Client: The target is a GFA family protein from Paracoccaceae: MTDTGCSGGCPCGGVAFEGALESTRVVACHCGQCRASSGHFWASAGLREVRISGETLRWHRSSPGHERGFCGHCGAFLFWRPVGAARVAVSAAAVTSGPALRLDRHIFTADKGAYYEITDPLPCFEGDDTAPGATPWYPAPSSA

The starting antibody Fv, with heavy (HC) and light (LC) chains each numbered sequentially, is: VH: EVTLKESGPALVKPTQTLTLTCTFSGFSLSASKESFGWIRQPPGKALEWLANIAQYDYKSYNPSLKNRLTISKDTSKNQVVLTMTNMDPVDTATYYCARIHFHALDVWGQGTMVTVSS VL: DIQMTQSPSSLSASVGDRVTITCLASEDIKDILAWYQQKPGKAPKLLIYAVDRLQSGVPSRFSGSGSGTDYTLTISSLQPEDFATYYCQQHLRQLITFGGGTKVEIK

In silico complex, binder last:
Amino acid sequence: MTDTGCSGGCPCGGVAFEGALESTRVVACHCGQCRASSGHFWASAGLREVRISGETLRWHRSSPGHERGFCGHCGAFLFWRPVGAARVAVSAAAVTSGPALRLDRHIFTADKGAYYEITDPLPCFEGDDTAPGATPWYPAPSSA
Amino acid sequence: EVTLKESGPALVKPTQTLTLTCTFSGFSLSASKESFGWIRQPPGKALEWLANIAQYDYKSYNPSLKNRLTISKDTSKNQVVLTMTNMDPVDTATYYCARIHFHALDVWGQGTMVTVSS
Amino acid sequence: DIQMTQSPSSLSASVGDRVTITCLASEDIKDILAWYQQKPGKAPKLLIYAVDRLQSGVPSRFSGSGSGTDYTLTISSLQPEDFATYYCQQHLRQLITFGGGTKVEIK
Repeated sequence: MTDTGCSGGCPCGGVAFEGALESTRVVACHCGQCRASSGHFWASAGLREVRISGETLRWHRSSPGHERGFCGHCGAFLFWRPVGAARVAVSAAAVTSGPALRLDRHIFTADKGAYYEITDPLPCFEGDDTAPGATPWYPAPSSA
Repeated sequence: EVTLKESGPALVKPTQTLTLTCTFSGFSLSASKESFGWIRQPPGKALEWLANIAQYDYKSYNPSLKNRLTISKDTSKNQVVLTMTNMDPVDTATYYCARIHFHALDVWGQGTMVTVSS
Repeated sequence: DIQMTQSPSSLSASVGDRVTITCLASEDIKDILAWYQQKPGKAPKLLIYAVDRLQSGVPSRFSGSGSGTDYTLTISSLQPEDFATYYCQQHLRQLITFGGGTKVEIK
């Protein structure tokens, strides 16, 4: 038995999710799409064994291989995942029940907005955080 | 553990306004991002949903009753409040509050019986 | 509004019986379906959410299935504590609708 179970949803309650946290370590993504989608770096946690439910859920194909999930009623940006994957990155702010989350590292800092500075002492990665032991979000998609 | 308890008048006269409160134990409503609902059940009859309140005061109401219902949070008292206007004997029921998780009502209060009669 | 029709409205069964209760939605409810158990004088208790997911503490003899408009609650081997009224519930378009209930009585 693990204490990795978590749940949450969008502000209006139209979208709900539950799943198993891969880690309580939250990733701040500074890439342009994450900044455009969320208004700042996007803080997320990985979920496995995820179930997502709600008629207001919408998916936007943000790249050929990945999609972003949001609530069409209240506008909340909630999810990012490889197309068709069971695994999903979820907005840390959308998690309402489960173990405490903690910001752990910054990724894609080469794409950071010019309007802010990273002032915490956390590790920074100019691109993806393919550190040893991390589960990659960009499995070697072979084509395009 | 989270518990919920309904309170309000046991007897209401026709045309009066009913105010019910749902008081929470085991967490702070001001810190909670959870959603809550009100449900009623006339004696011997099925459950009927009344209203929900989600984060940041997002609200939804049973369409057949929406002109009579107001749901709100009172974070200073750790309560969710339901107001129902123009009560009628057909509104006699047990009234429940419940927490909403994954589109389901996973924690219920014990209910409070409200009788509407002259 | 989405209507939820439960059948049967009541049934009589013996301990050990397999019991099946159905819930028919007036339109596709996108698997947003829960089941509740209610004993006389008590508040309802969540049994199953998301069609087939057992709530914590619910015995494995309870199971749910279905999709689209047709949903089923099954009790594989009825126990004395299972005599109760059962309700289905949907939550599409920000609105909740319950079924009319199914009363399970001891034979």

Consultant: Every structure and binding effect here is a computed prediction, not a measurement.

Client: What consequence do HC F102Y and LC Y49Q together have for binding?

Consultant: Predicted binding becomes much weaker. In the parent sequence, meaning the best design so far, HC Phe102 nestles against the target's Ala16, Phe17, Glu18, Arg51 and Ser53, while LC Tyr49 hydrogen-bonds to Glu18. With both swaps, the antibody cannot be placed reliably on the target. Neither can be blamed alone, and both are dropped.

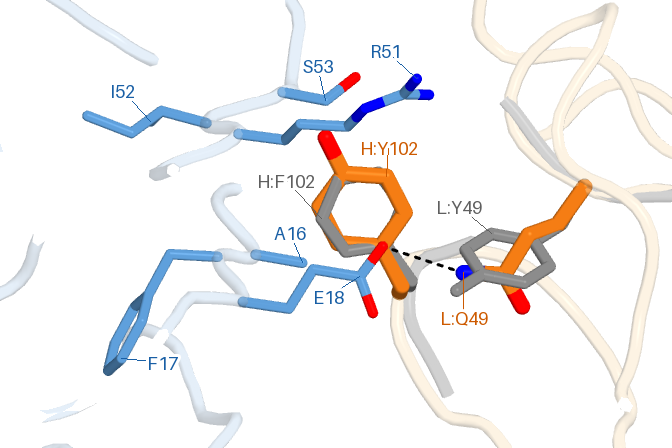
HC F102Y and LC Y49Q, with old side chains gray, new ones orange, and target residues including Ala16, Phe17, Glu18 and Arg51 blue. Dashes in these pictures mark polar contacts in a single prediction; a bond that most other predictions lack is treated as absent in the text.

Client: If the parent sequence acquires LC R53Q, which direction does binding move?

Consultant: Probably nowhere; the prediction stays flat. LC Arg53 forms a salt bridge with target Glu18 but sits near the similarly charged target Arg51. Glutamine gives up that bridge and hydrogen-bonds to Arg51, which loses its bonds to LC Ala50 and Asp52. Gains and losses may cancel, and the parent sequence stays.

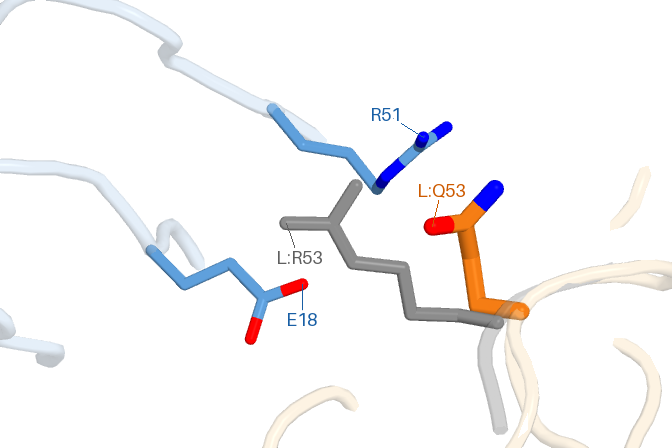
LC R53Q with target Glu18 and Arg51.

Client: Does LC R93H push affinity up or down?

Consultant: Neither direction, the models suggest. Arginine rests against target Glu55, whereas histidine hydrogen-bonds to it through the backbone, which requires no particular side chain. The swap is not kept.

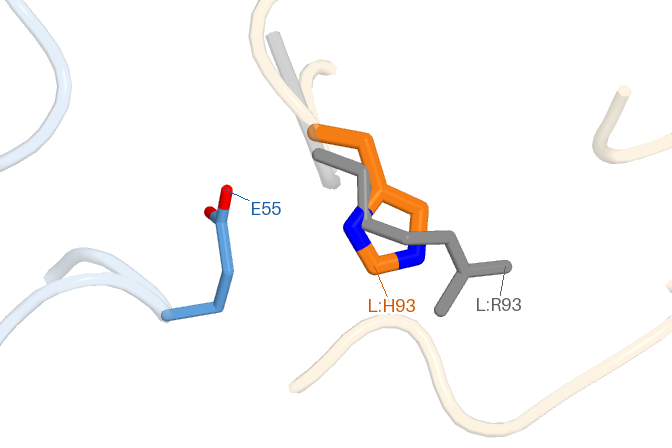
LC R93H with target Glu55.

Client: What does LC R93Y do to binding?

Consultant: Predicted binding is essentially unchanged. Tyrosine leans on target Glu55 as arginine does. With such different residues faring alike, this side chain probably matters little. Arginine stays.

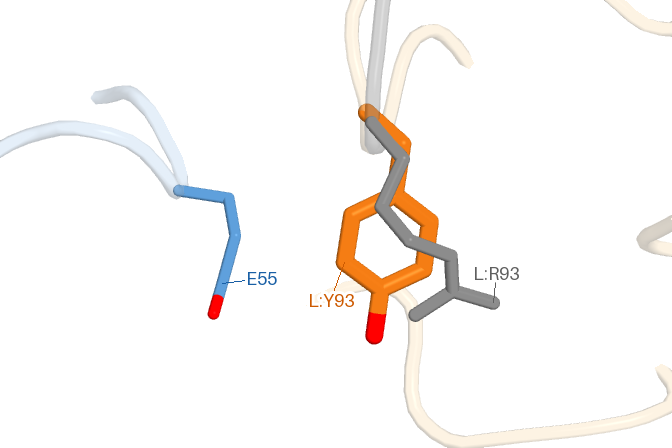
LC R93Y beside target Glu55.

Client: Suppose the parent sequence takes HC Q55Y. Which way does binding go?

Consultant: Downward, by prediction. HC Gln55, in CDR-H2, lies against target Pro11, and their backbones share a hydrogen bond. Tyrosine holds no lasting contact with the target. I infer that this spot suits a slender amide better than a bulky ring, and the swap is discarded.

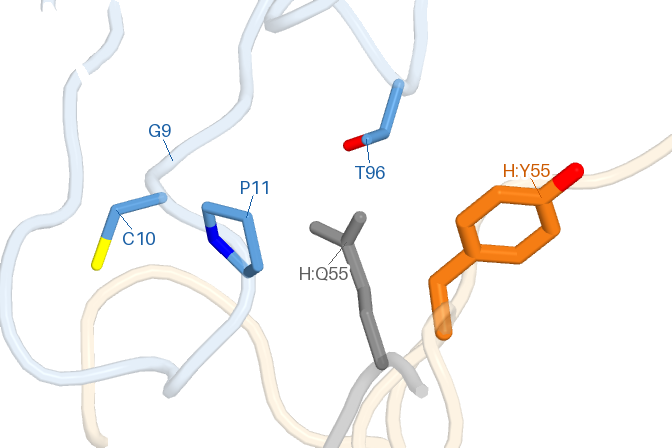
HC Q55Y with target Gly9, Cys10, Pro11 and Thr96.

Client: In your opinion, does HC Y56I raise or lower affinity?

Consultant: Neither, as modeled. Isoleucine covers target Pro11 as tyrosine does, so a nonpolar surface may be enough here. HC Leu29 also picks up contact with target Val95, Thr96 and Ser97, without net benefit. The parent sequence stands.

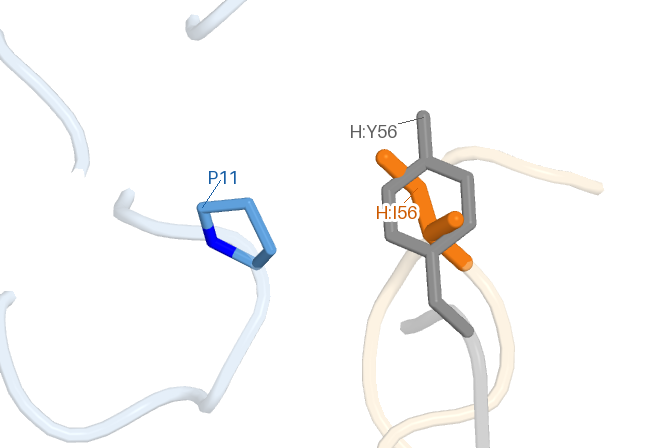
HC Y56I with target Pro11.

Client: What follows from combining HC Y58G and HC F102W?

Consultant: Binding is predicted to become far weaker. HC Tyr58 normally lies across target Pro11, Cys12 and Cys74. Glycine removes that ring, while tryptophan may crowd the target strands where HC Phe102 sits. No dependable bound arrangement emerges, so the new contacts are unknown, and the two effects cannot be separated. Neither swap is retained.

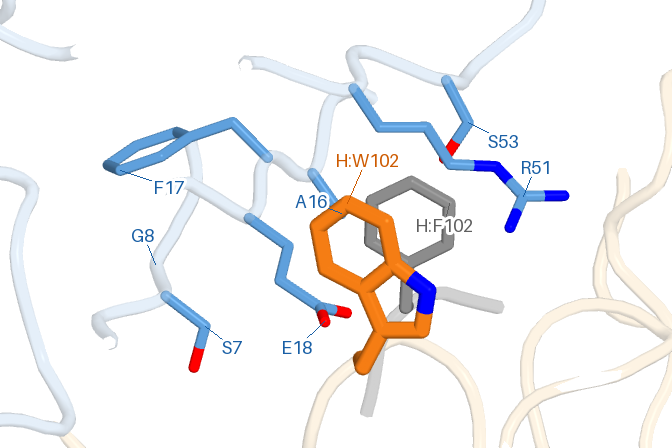
HC F102W with target residues including Ala16, Phe17, Glu18, Arg51 and Ser53.

Client: If the parent sequence acquires LC L92I and LC Q94Y, where does binding move?

Consultant: Upward, the prediction says. In CDR-L3, LC Gln94 offers only a hydrogen bond to target His73. Tyrosine also makes that bond and lays its ring against target Cys12, Gly14, Thr56 and His73. LC Ile92 merely grazes target Glu55, which leucine contacts more fully. Elsewhere, HC His103 gains contact with target Ala16, and HC Lys33 loses its hydrogen bond to target Ala93.

The tyrosine's broader coverage is a plausible explanation, but neither swap appears alone, so the credit belongs to the pair. Both enter the parent sequence.

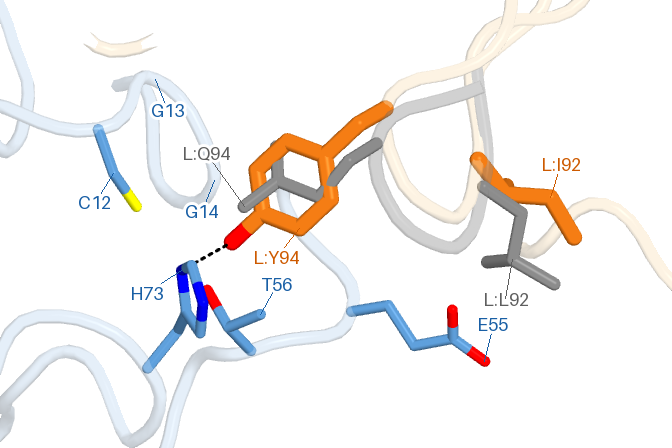
LC L92I and LC Q94Y with target Cys12, Gly13, Gly14, Glu55, Thr56 and His73.

Client: Would HC H101Y push affinity up or down?

Consultant: Up, as computed. In the current parent sequence, HC His101 in CDR-H3 only brushes target Ser7 and Ser97. Tyrosine settles against Ser7 and hydrogen-bonds to target Glu18, probably because its greater length brings a hydroxyl within reach of the acid. LC Arg93 also gains a backbone hydrogen bond to target Glu55. This swap is carried forward.

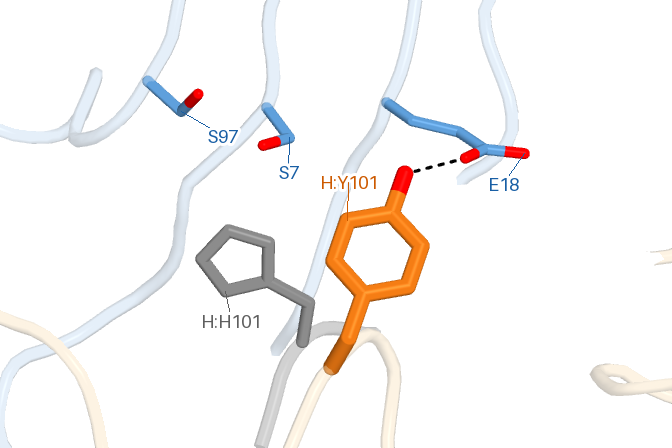
HC H101Y with target Ser7, Glu18 and Ser97.

Client: What consequence does LC I32T have?

Consultant: Modeled binding becomes weaker. LC Ile32, in CDR-L1, sits against target Gly54, whereas threonine leaves that contact and only skims target Ser53. Glycine exposes its backbone to a neighbor that can reach it, and threonine is probably too short or too polar to cover it well. Isoleucine remains.

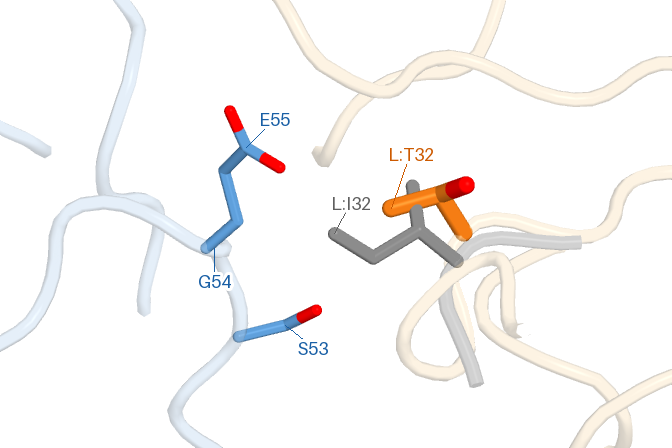
LC I32T with target Ser53, Gly54 and Glu55.

Client: With HC A54Y added to the parent sequence, which direction would binding take?

Consultant: It is expected to move upward. HC Ala54 touches target Cys12, and tyrosine extends that contact to Gly13, plausibly covering loop surface beyond a methyl group's reach. LC Tyr94 loses touch with target Thr56, while HC Leu29 meets target Val95, Thr96 and Ser97. Those leucine contacts also appear with HC Y56I without benefit, so they seem a less likely explanation. This design becomes the parent sequence.

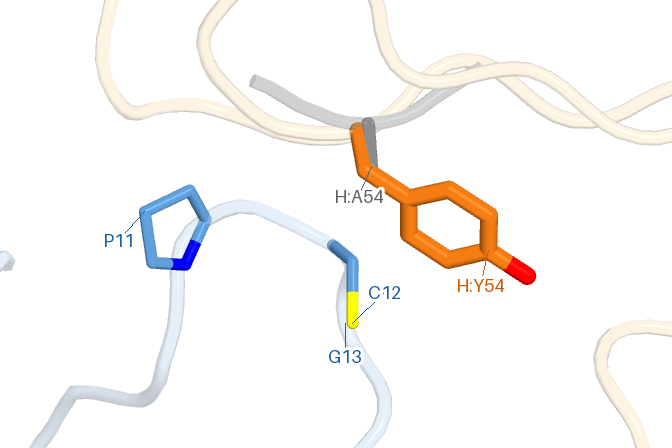
HC A54Y with target Pro11, Cys12 and Gly13.

Client: What is your view of HC Q55W: affinity up or down?

Consultant: Down, and sharply, in the prediction. Tryptophan preserves glutamine's contact and backbone hydrogen bond with target Pro11, and also reaches target Gly9, Cys10, Ala94 and Thr96. The contacts alone don't explain the loss. Since tyrosine also does poorly here, a large ring may fit only with strain, or bury polar backbone groups without satisfying them. The swap is left out.

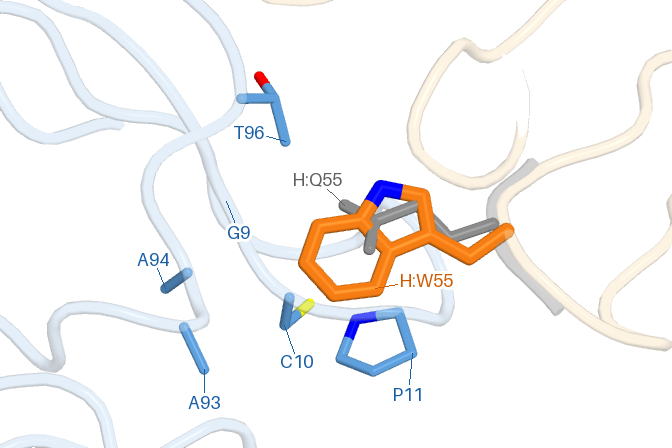
HC Q55W with target Gly9, Cys10, Pro11, Ala93, Ala94 and Thr96.

Client: How does HC Q55E affect binding?

Consultant: Predicted binding becomes weaker, although the contact and backbone hydrogen bond with target Pro11 both survive. Glutamate is about glutamine's size, but it is charged and its side chain cannot donate a hydrogen bond. Taken with the aromatic swaps, this suggests that the target loop prefers a slim, neutral donor beside its backbone carbonyls. Glutamine stays.

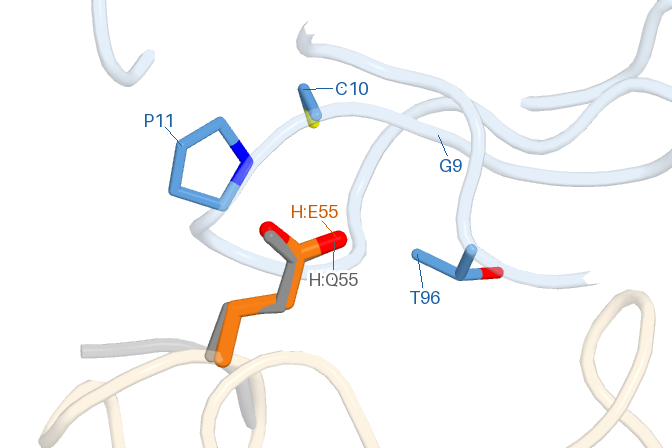
HC Q55E with target Gly9, Cys10, Pro11 and Thr96.

Client: If the parent sequence acquires HC L29Y, which way does binding move?

Consultant: Upward, according to the models. HC Leu29, in CDR-H1, lies along target Val95, Thr96 and Ser97. Tyrosine keeps those contacts, continues to target Gly98 and Pro99, and hydrogen-bonds to the Pro99 backbone. A long ring with a polar tip seems well matched to this loop. The swap is kept.

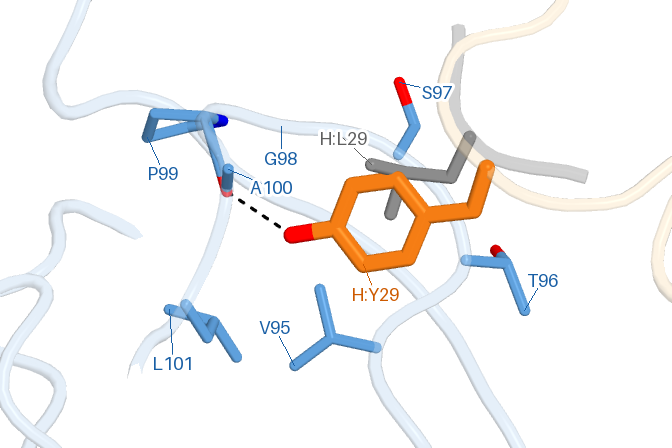
HC L29Y with the target stretch from Val95 to Leu101.

Client: Which design is best overall?

Consultant: The one combining HC L29Y, A54Y and H101Y with LC L92I and Q94Y. It is predicted to bind far better than the starting antibody, and its sequence is: VH: EVTLKESGPALVKPTQTLTLTCTFSGFSYSASKESFGWIRQPPGKALEWLANIYQYDYKSYNPSLKNRLTISKDTSKNQVVLTMTNMDPVDTATYYCARIYFHALDVWGQGTMVTVSS VL: DIQMTQSPSSLSASVGDRVTITCLASEDIKDILAWYQQKPGKAPKLLIYAVDRLQSGVPSRFSGSGSGTDYTLTISSLQPEDFATYYCQQHIRYLITFGGGTKVEIK

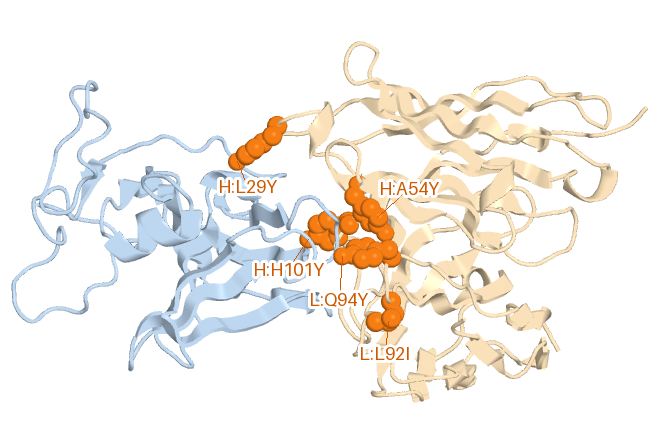
The whole final complex, with the target pale blue, the binder pale orange, and side chains that differ from the start as orange spheres.

Client: So what does this target want from a binder?

Consultant: The predictions favor aromatic coverage of its glycine- and proline-containing loops. HC Tyr54, HC Tyr58 and LC Tyr94 gather around target Pro11 to Gly14 and nearby His73 and Cys74, though the benefit of LC Tyr94 is seen only alongside LC Ile92. HC Tyr29 follows target Val95 to Pro99.

On the target's strands, the favored arrangement has HC Phe102 spanning Ala16 to Glu18 along with Arg51 and Ser53, and HC His103 bonding to the Ser53 backbone. HC Tyr101 and LC Tyr49 supply hydrogen bonds to target Glu18, and LC Asp52 pairs with target Arg51.

The predictions also favor a nonpolar side chain with isoleucine's reach at LC 32, and glutamine at HC 55, which in the final model hydrogen-bonds to the backbone of target Gly9 and Cys10. HC 56, LC 53 and LC 93 tolerate the swaps tried. The models argue against rings or a negative charge at HC 55, threonine at LC 32, and both paired swaps involving HC Phe102. Added bulk appears useful where it extends a contact along the surface, but HC Q55W shows that touching more of the target need not improve predicted binding.